The target is a DUF309 domain-containing protein, possibly just one domain of it: MTMELDWSCGELAEGLRCYCAEEFFLAHEHWELVWLRLPEPEKTFLQALIQVAAAFHHLQRGNRQGAESLLRHAQRRMEPLPDVFGGIAVEPLRRQIEERLSALEARDMPLLRLASPQIQPARTRSSDVGVPAKRGFPSGMTNKGSYT

Its site is mostly helical, mixing hydrophobic side chains and histidines with charged residues, including several arginines. The first running best is an 85-residue minibinder: SEEEERRIFFKLLSELKKKEVKDFEELKEAIREFARHLRENGLPRVARYFKLYFFDVVFDKAKELGLSEEEVEEIYKFVEEEVFQ

Here is the predicted structure of the unmutated complex.
């Protein structure tokens, strides 16, 4: 049984906003408020996202070894997931985590210049997308009412 | 409850944070003691959920001791075996 995670409001959204602003400690704090109350498998998935944020918190502190440990744990938790899970595009996230781990292991760039993986909410169906700009106005329009 | 587990974890982490260690070997013993206390409280897995905080404490102590990069790597391997297994 899975619960839907809503990334558009509440602590999930605040954590994502913090994450995107590179406020990784705060992102971790917001997500922890939700994580403990989640059922599996969503609990483990959010734990993995928390670990990504924690890894980059530690990179900002210069803690390469802690960041590597946290990213490897997050990677393991995401490995069995489908390409979209918990409302997140997991496939590009997994790829970016792998790239960051390789860079950390190679030790060939400054830790503070290693960008955090993007965490992208998966698109939900939107009724507004059903009117493409190219086809938004049919020439054979019947008699529809006023437009105000 | 998970709130109780969090409270116990942070109490034990605070004890580790306050413990004065003089060198690399004493740091390892302090971490081993922390892991033992977690197990004694029936919480052998709880540190996995709060790694951010645990790693802050370990990193701060390693910096205070001036540990080499090799010693820091050894600490993280030790932690994986003793605390997170």
């Amino acid at each position: 049984m899975t619960m839907e995670l809503d990334w558009s409001c509440g602590e999930l959204a605040e954590g994502l906003r913090c994450y995107c602003a590179e406020e990784f400690f705060l992102a971790h704090e917001h997500w922890e408020l939700v994580w403990l109350r989640l059922p599996e498998p969503e609990k483990t998935f959010l734990q993995a996202l928390i670990q990504v944020a924690a890894a980059f918190h530690h990179l900002q502190r210069g803690n390469r070894q802690g960041a590597e440990s946290l990213l490897r744990h997050a990677q393991r938790r995401m490995e069995p997931l489908p390409d979209v899970f918990g409302g997140i595009a997991v496939e590009p996230l997994r790829r970016q985590i792998e790239e960051r781990l390789s860079a950390l292991e190679a030790r060939d760039m400054p830790l503070l210049r290693l960008a955090s993986p993007q965490i992208q909410p998966a698109r939900t169906r939107s009724s507004d997308v059903g009117v493409p700009a190219k086809r938004g106005f049919p020439s054979g329009m019947t008699n529809k009412g006023s437009y105000t | 409850s998970e709130e109780e587990e969090r409270r116990i974890f942070f109490k034990l982490l605070s004890e580790l944070k306050k413990k004065e260690v003089k060198d690399f070997e004493e740091l390892k013993e302090a971490i081993r003691e922390f892991a033992r206390h977690l197990r004694e409280n029936g919480l052998p897995r709880v540190a996995r959920y709060f790694k951010l905080y645990f790693f802050d404490v370990v990193f701060d102590k390693a910096k205070e001791l001036g540990l080499s990069e090799e010693e820091v790597e050894e600490i993280y391997k030790f932690v994986e075996e003793e605390v997170f297994q």

All structures and outcomes here are computed predictions, not measurements.

Binder Y76, in helix 4, hydrogen-bonds to target N63 and rests against Q65 and G66. Is Y76→E predicted to be affinity-enhancing, affinity-reducing or neutral?

Strongly affinity-reducing, with no reliable pose predicted. The aromatic ring probably helps seat this helix.

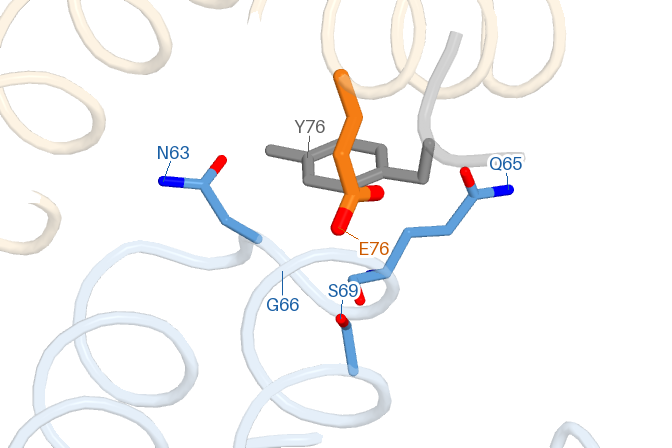
Y76→E near target N63, Q65 and G66, with the old side chain gray, the new one orange and target residues blue. Dashes in these pictures mark polar contacts in a single prediction; only those that persist from model to model count as bonds in the text.

Binder E80, in helix 4, hydrogen-bonds to target S69 and H73. Where does E80→I stand against the running best?

Far behind in predicted binding. Its placement is uncertain, but isoleucine's side chain cannot hydrogen-bond, which may explain the loss.

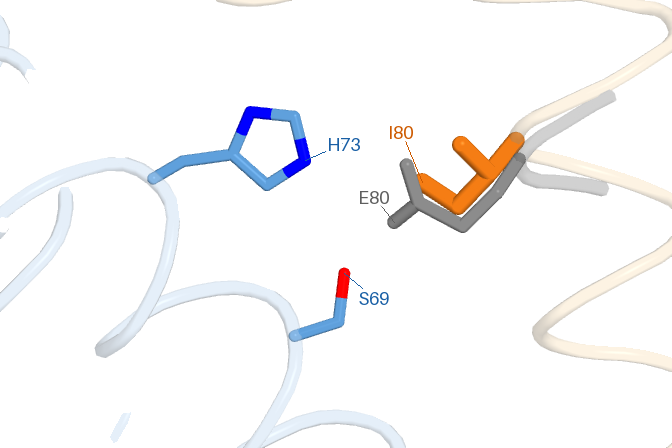
E80→I, laid onto the earlier design's pose, near target S69 and H73.

Is predicted binding worse or better with Y76→Q, replacing the ring beside target N63, Q65 and G66?

Worse. Glutamine keeps only the Q65 contact, and binder E69 loses its salt bridge to target R107. Even an uncharged replacement apparently cannot match tyrosine's reach and surface.

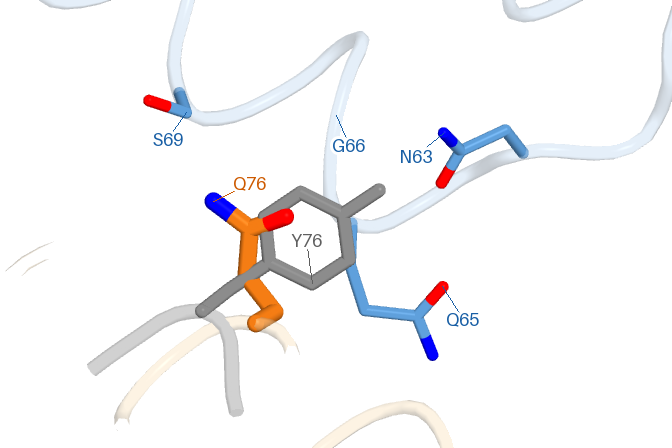
Y76→Q near target N63, Q65 and G66.

Binder L52, in helix 3, nestles among target F25, H28, A54 and H57, its backbone hydrogen-bonded to H58. How would you classify L52→W?

Affinity-reducing, as modelled. Tryptophan keeps the backbone bond but trades target F25 and H57 for L70, suggesting it is too bulky to sit as leucine does.

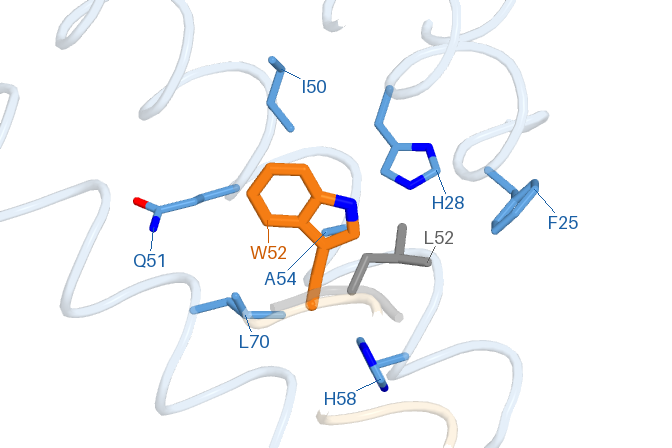
L52→W among target F25, H28, A54, H58 and L70.

Binder F84, in helix 4, has no persistent target contact. Where does F84→L stand?

Ahead in predicted binding, so it becomes the running best. Leucine makes no lasting contact either, and binder F50 loses touch with target E32. The contacts do not explain the gain.

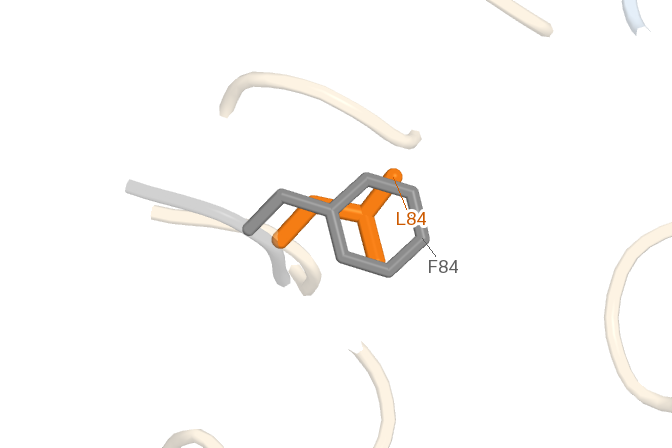
F84→L, with no target residue near enough to draw.

Binder E2, in helix 1, lies against target L36. Is predicted binding worse or better with E2→Q?

Better, and the substitution is kept. Glutamine touches target W35 and L36 and hydrogen-bonds to K43, while binder F50 regains target E32. A neutral amide may suit this partly hydrophobic patch.

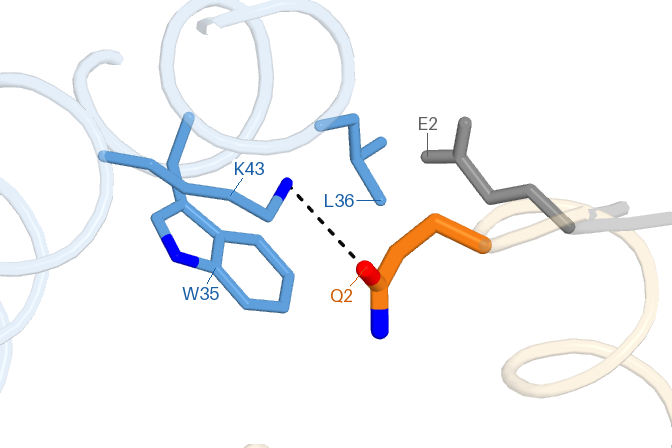
E2→Q beside target W35, L36 and K43.

Binder D60, in helix 3, forms a salt bridge with target R61. Does D60→R enhance predicted affinity, reduce it or leave it unchanged?

It reduces it. Arginine finds no stable partner, and binder D56 stops packing against target R61. Replacing an attraction with like charges is the likely cause.

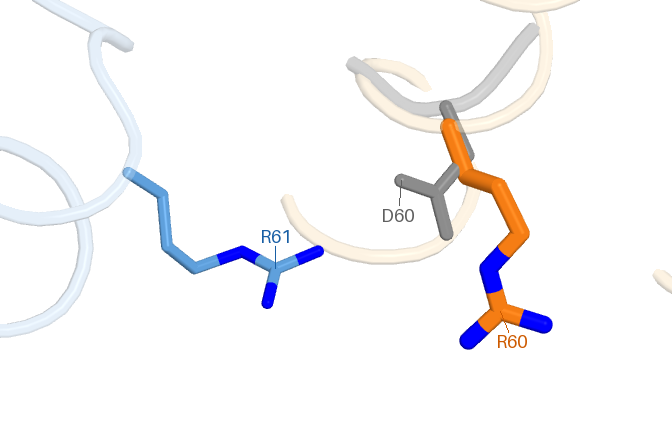
D60→R beside target R61.

Binder V72, in helix 4, leans on target Q65. Is V72→A ahead of, behind or level with the running best?

Ahead in the prediction, and it carries forward. Alanine only grazes target Q65, which gains a hydrogen bond from binder E69. The smaller side chain may leave room for that pairing.

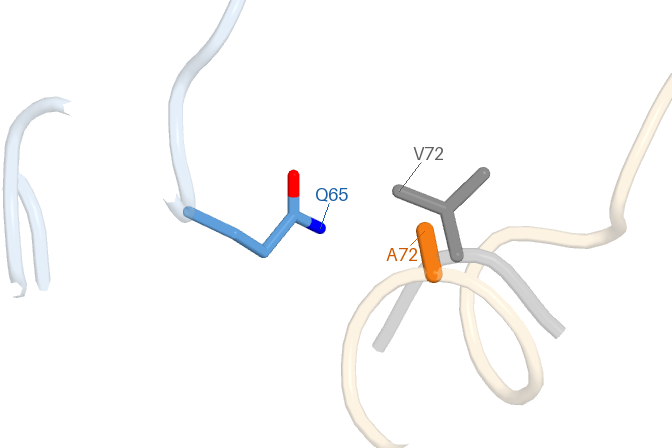
V72→A beside target Q65.

Binder F50, in helix 3, sits against target E32 and W35. Is modelled binding worse or better with F50→I?

Much worse. Isoleucine holds neither contact, and new contacts elsewhere do not compensate. The shorter, branched side chain probably cannot span the gap the ring fills.

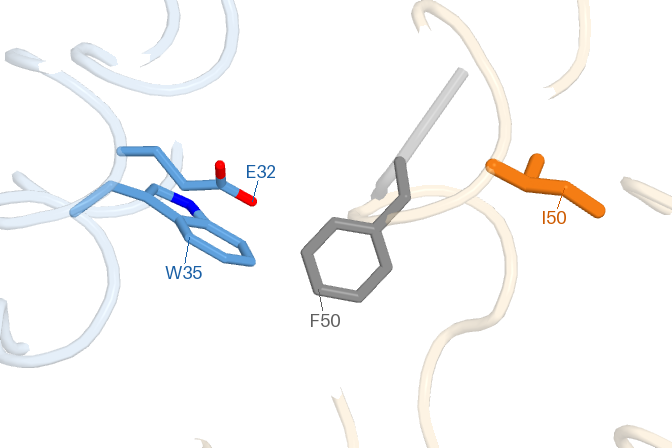
F50→I near target E32 and W35.

Binder A72 just brushes target Q65. How would you classify A72→L?

Strongly affinity-reducing, by prediction. Leucine also scarcely meets Q65, so the contacts offer no explanation. Since alanine beats both valine and leucine, space here may be limited.

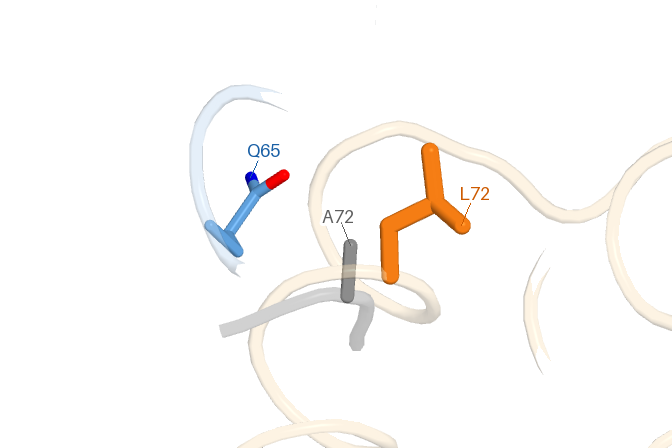
A72→L beside target Q65.

Binder F55, in helix 3, fits against target H58, G66, S69 and L70. Where does F55→W stand?

Far behind in predicted binding. Tryptophan retains only a glancing contact with target H58, and binder D56 loses its packing there. The double ring seems too large for this spot.

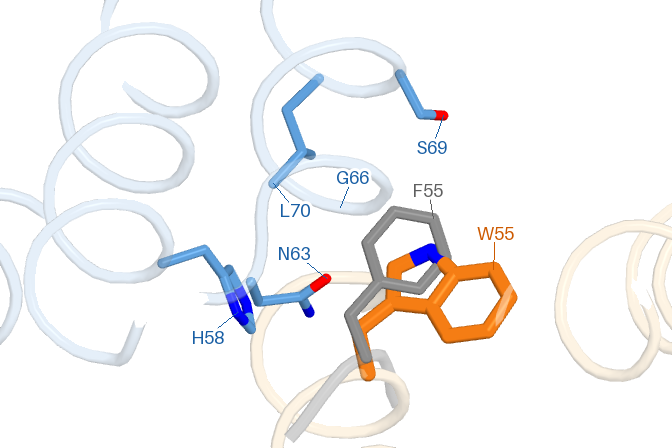
F55→W near target H58, G66, S69 and L70.

Is predicted binding worse or better with L52→F, replacing the leucine among target F25, H28, A54 and H57?

Much worse. Phenylalanine keeps those partners, but binder Y53 loses contact with target F25. With both aromatic replacements behind, this pocket appears to prefer leucine's size and shape.

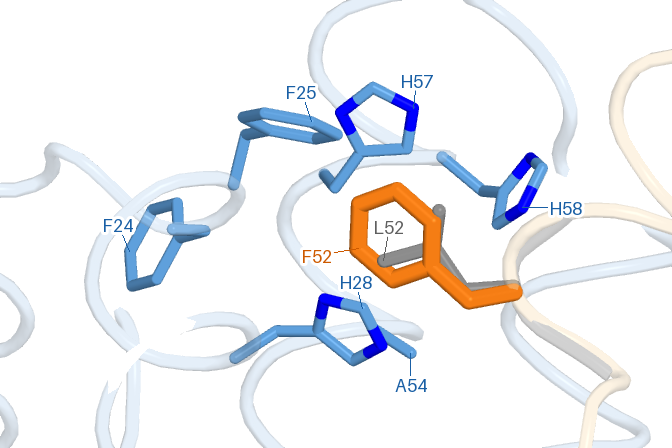
L52→F among target F25, H28, A54 and H57.

Binder E69, in helix 4, hydrogen-bonds to target Q65 and forms a salt bridge with R107. Is E69→A expected to enhance affinity, reduce it or be neutral?

It is expected to reduce it sharply. Alanine hardly reaches Q65, the binder shifts, and binder Y53 and E80 lose hydrogen bonds to target E29 and H73, respectively. This glutamate may steady the whole arrangement.

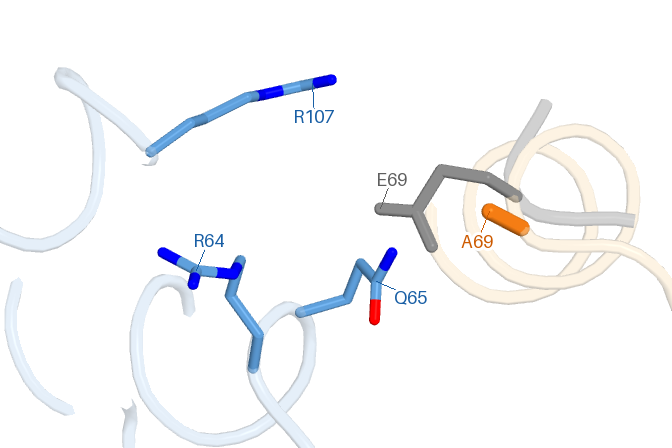
E69→A near target R64, Q65 and R107.

Where does E80→R stand, replacing the glutamate that hydrogen-bonds to target S69 and H73?

Far behind the running best in modelled binding. Arginine makes no lasting contact, and binder F50 loses target E32. Like isoleucine, it lacks a good side-chain hydrogen-bond acceptor, which this position seems to need.

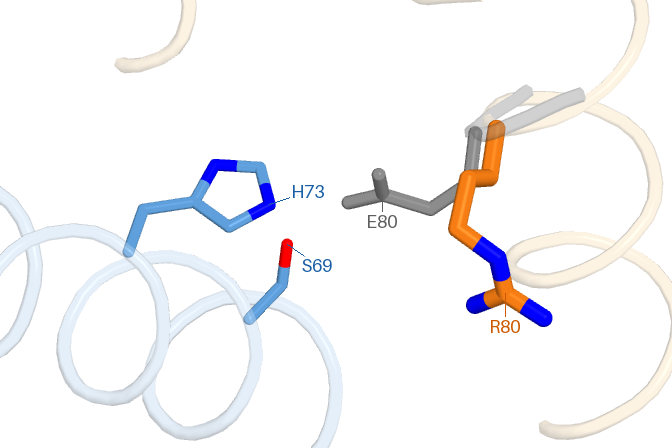
E80→R near target S69 and H73.

Binder K51, in helix 3, touches target L70, hydrogen-bonds to H73 and lies near the positively charged R77. Is predicted binding worse or better with K51→M?

Better, giving a new running best. Methionine packs against target L70 and H73, and binder L84 now reaches H73 too. Removing charge repulsion while keeping a long, flexible side chain probably helps.

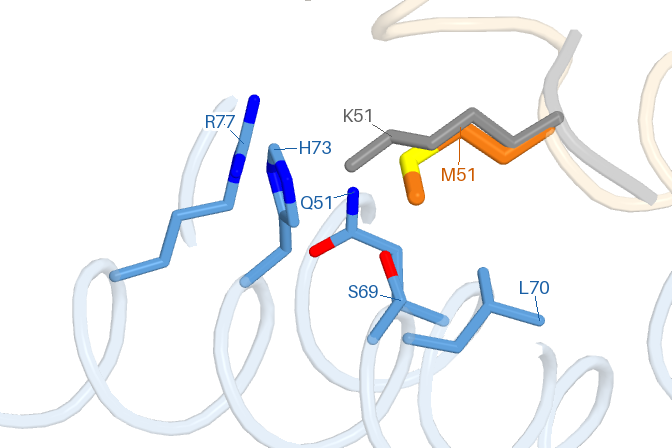
K51→M near target L70, H73 and R77.

Binder E3, in helix 1, forms a salt bridge with target R37. How would you classify E3→Y?

Roughly neutral for predicted affinity, so it is not kept. Tyrosine rests on target L36 instead, perhaps offsetting the lost bridge.

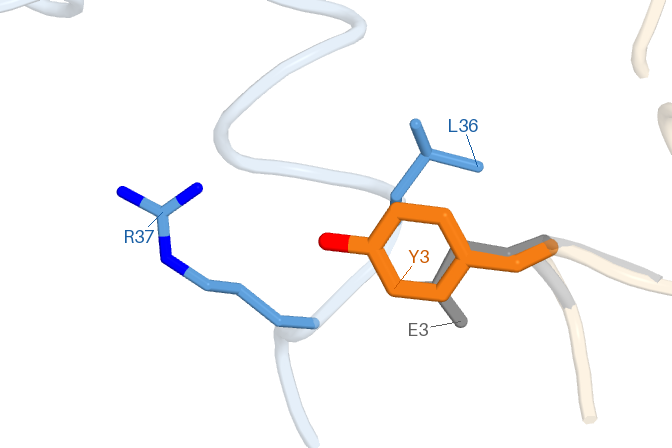
E3→Y near target L36 and R37.

Where does E3→L stand, replacing that same partner of target R37?

About level in predicted binding, so glutamate stays. Leucine also settles against target L36, suggesting that either packing or charge pairing serves here.

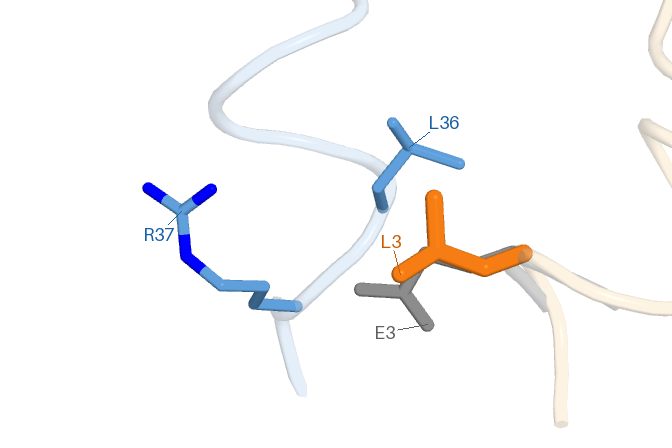
E3→L near target L36 and R37.

Binder E73, in helix 4, forms salt bridges with target R64 and R107 and touches Q65. Is predicted binding worse or better with E73→D?

Neither; it is essentially unchanged, and the running best stands. Aspartate keeps both bridges and hydrogen-bonds to Q65, so charge may matter more than length.

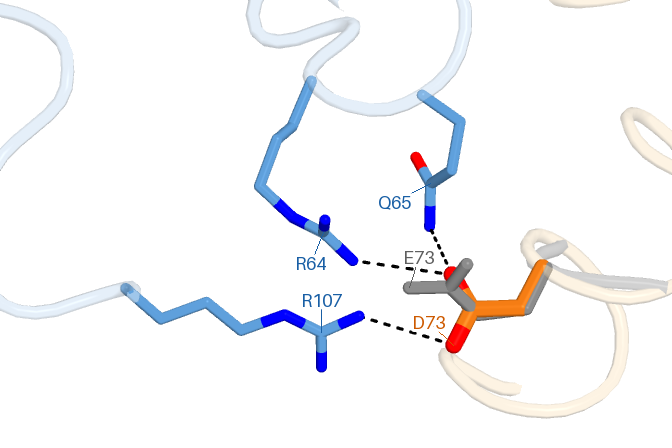
E73→D near target R64, Q65 and R107.

The overall best carries F84→L, E2→Q, V72→A and K51→M. It has a confidently modelled interface and is predicted to bind far better than the start: SQEEERRIFFKLLSELKKKEVKDFEELKEAIREFARHLRENGLPRVARYFMLYFFDVVFDKAKELGLSEEEAEEIYKFVEEEVLQ

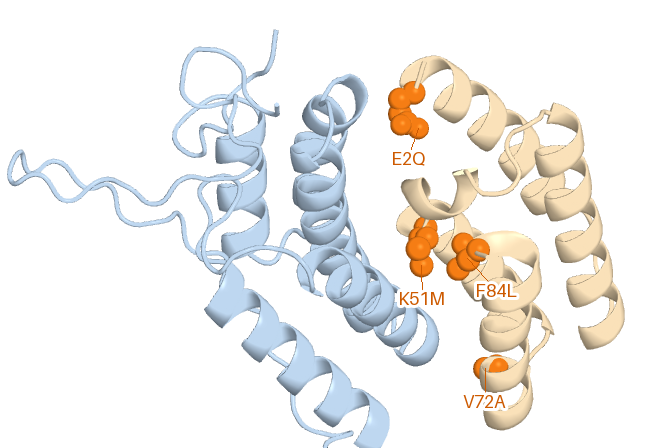
The final complex, with the target pale blue, the binder pale orange and side chains changed from the start as orange spheres.

The predictions favor a closely fitted hydrophobic core on binder helix 3: phenylalanine at 50 against target E32 and W35, methionine at 51 against L70 and H73, leucine at 52 beside F25 and H28, and phenylalanine at 55 between H58 and L70. Binder Y49, Y53, D56 and F59 also line the interface, though no trial tests them.

Around that core, they favor acidic binder residues at 60, 69 and 73, facing target R61, R64 and R107. Helix 4 does best with a small residue at 72, tyrosine at 76 and a hydrogen-bonding glutamate at 80, plus leucine at 84 for unclear reasons. On helix 1, glutamine suits position 2, while position 3 is tolerant.

They argue against enlarging binder positions 52, 55 or 72, removing the rings at 50 or 76, giving up the glutamates at 69 or 80, and placing positive charge beside the target's arginines.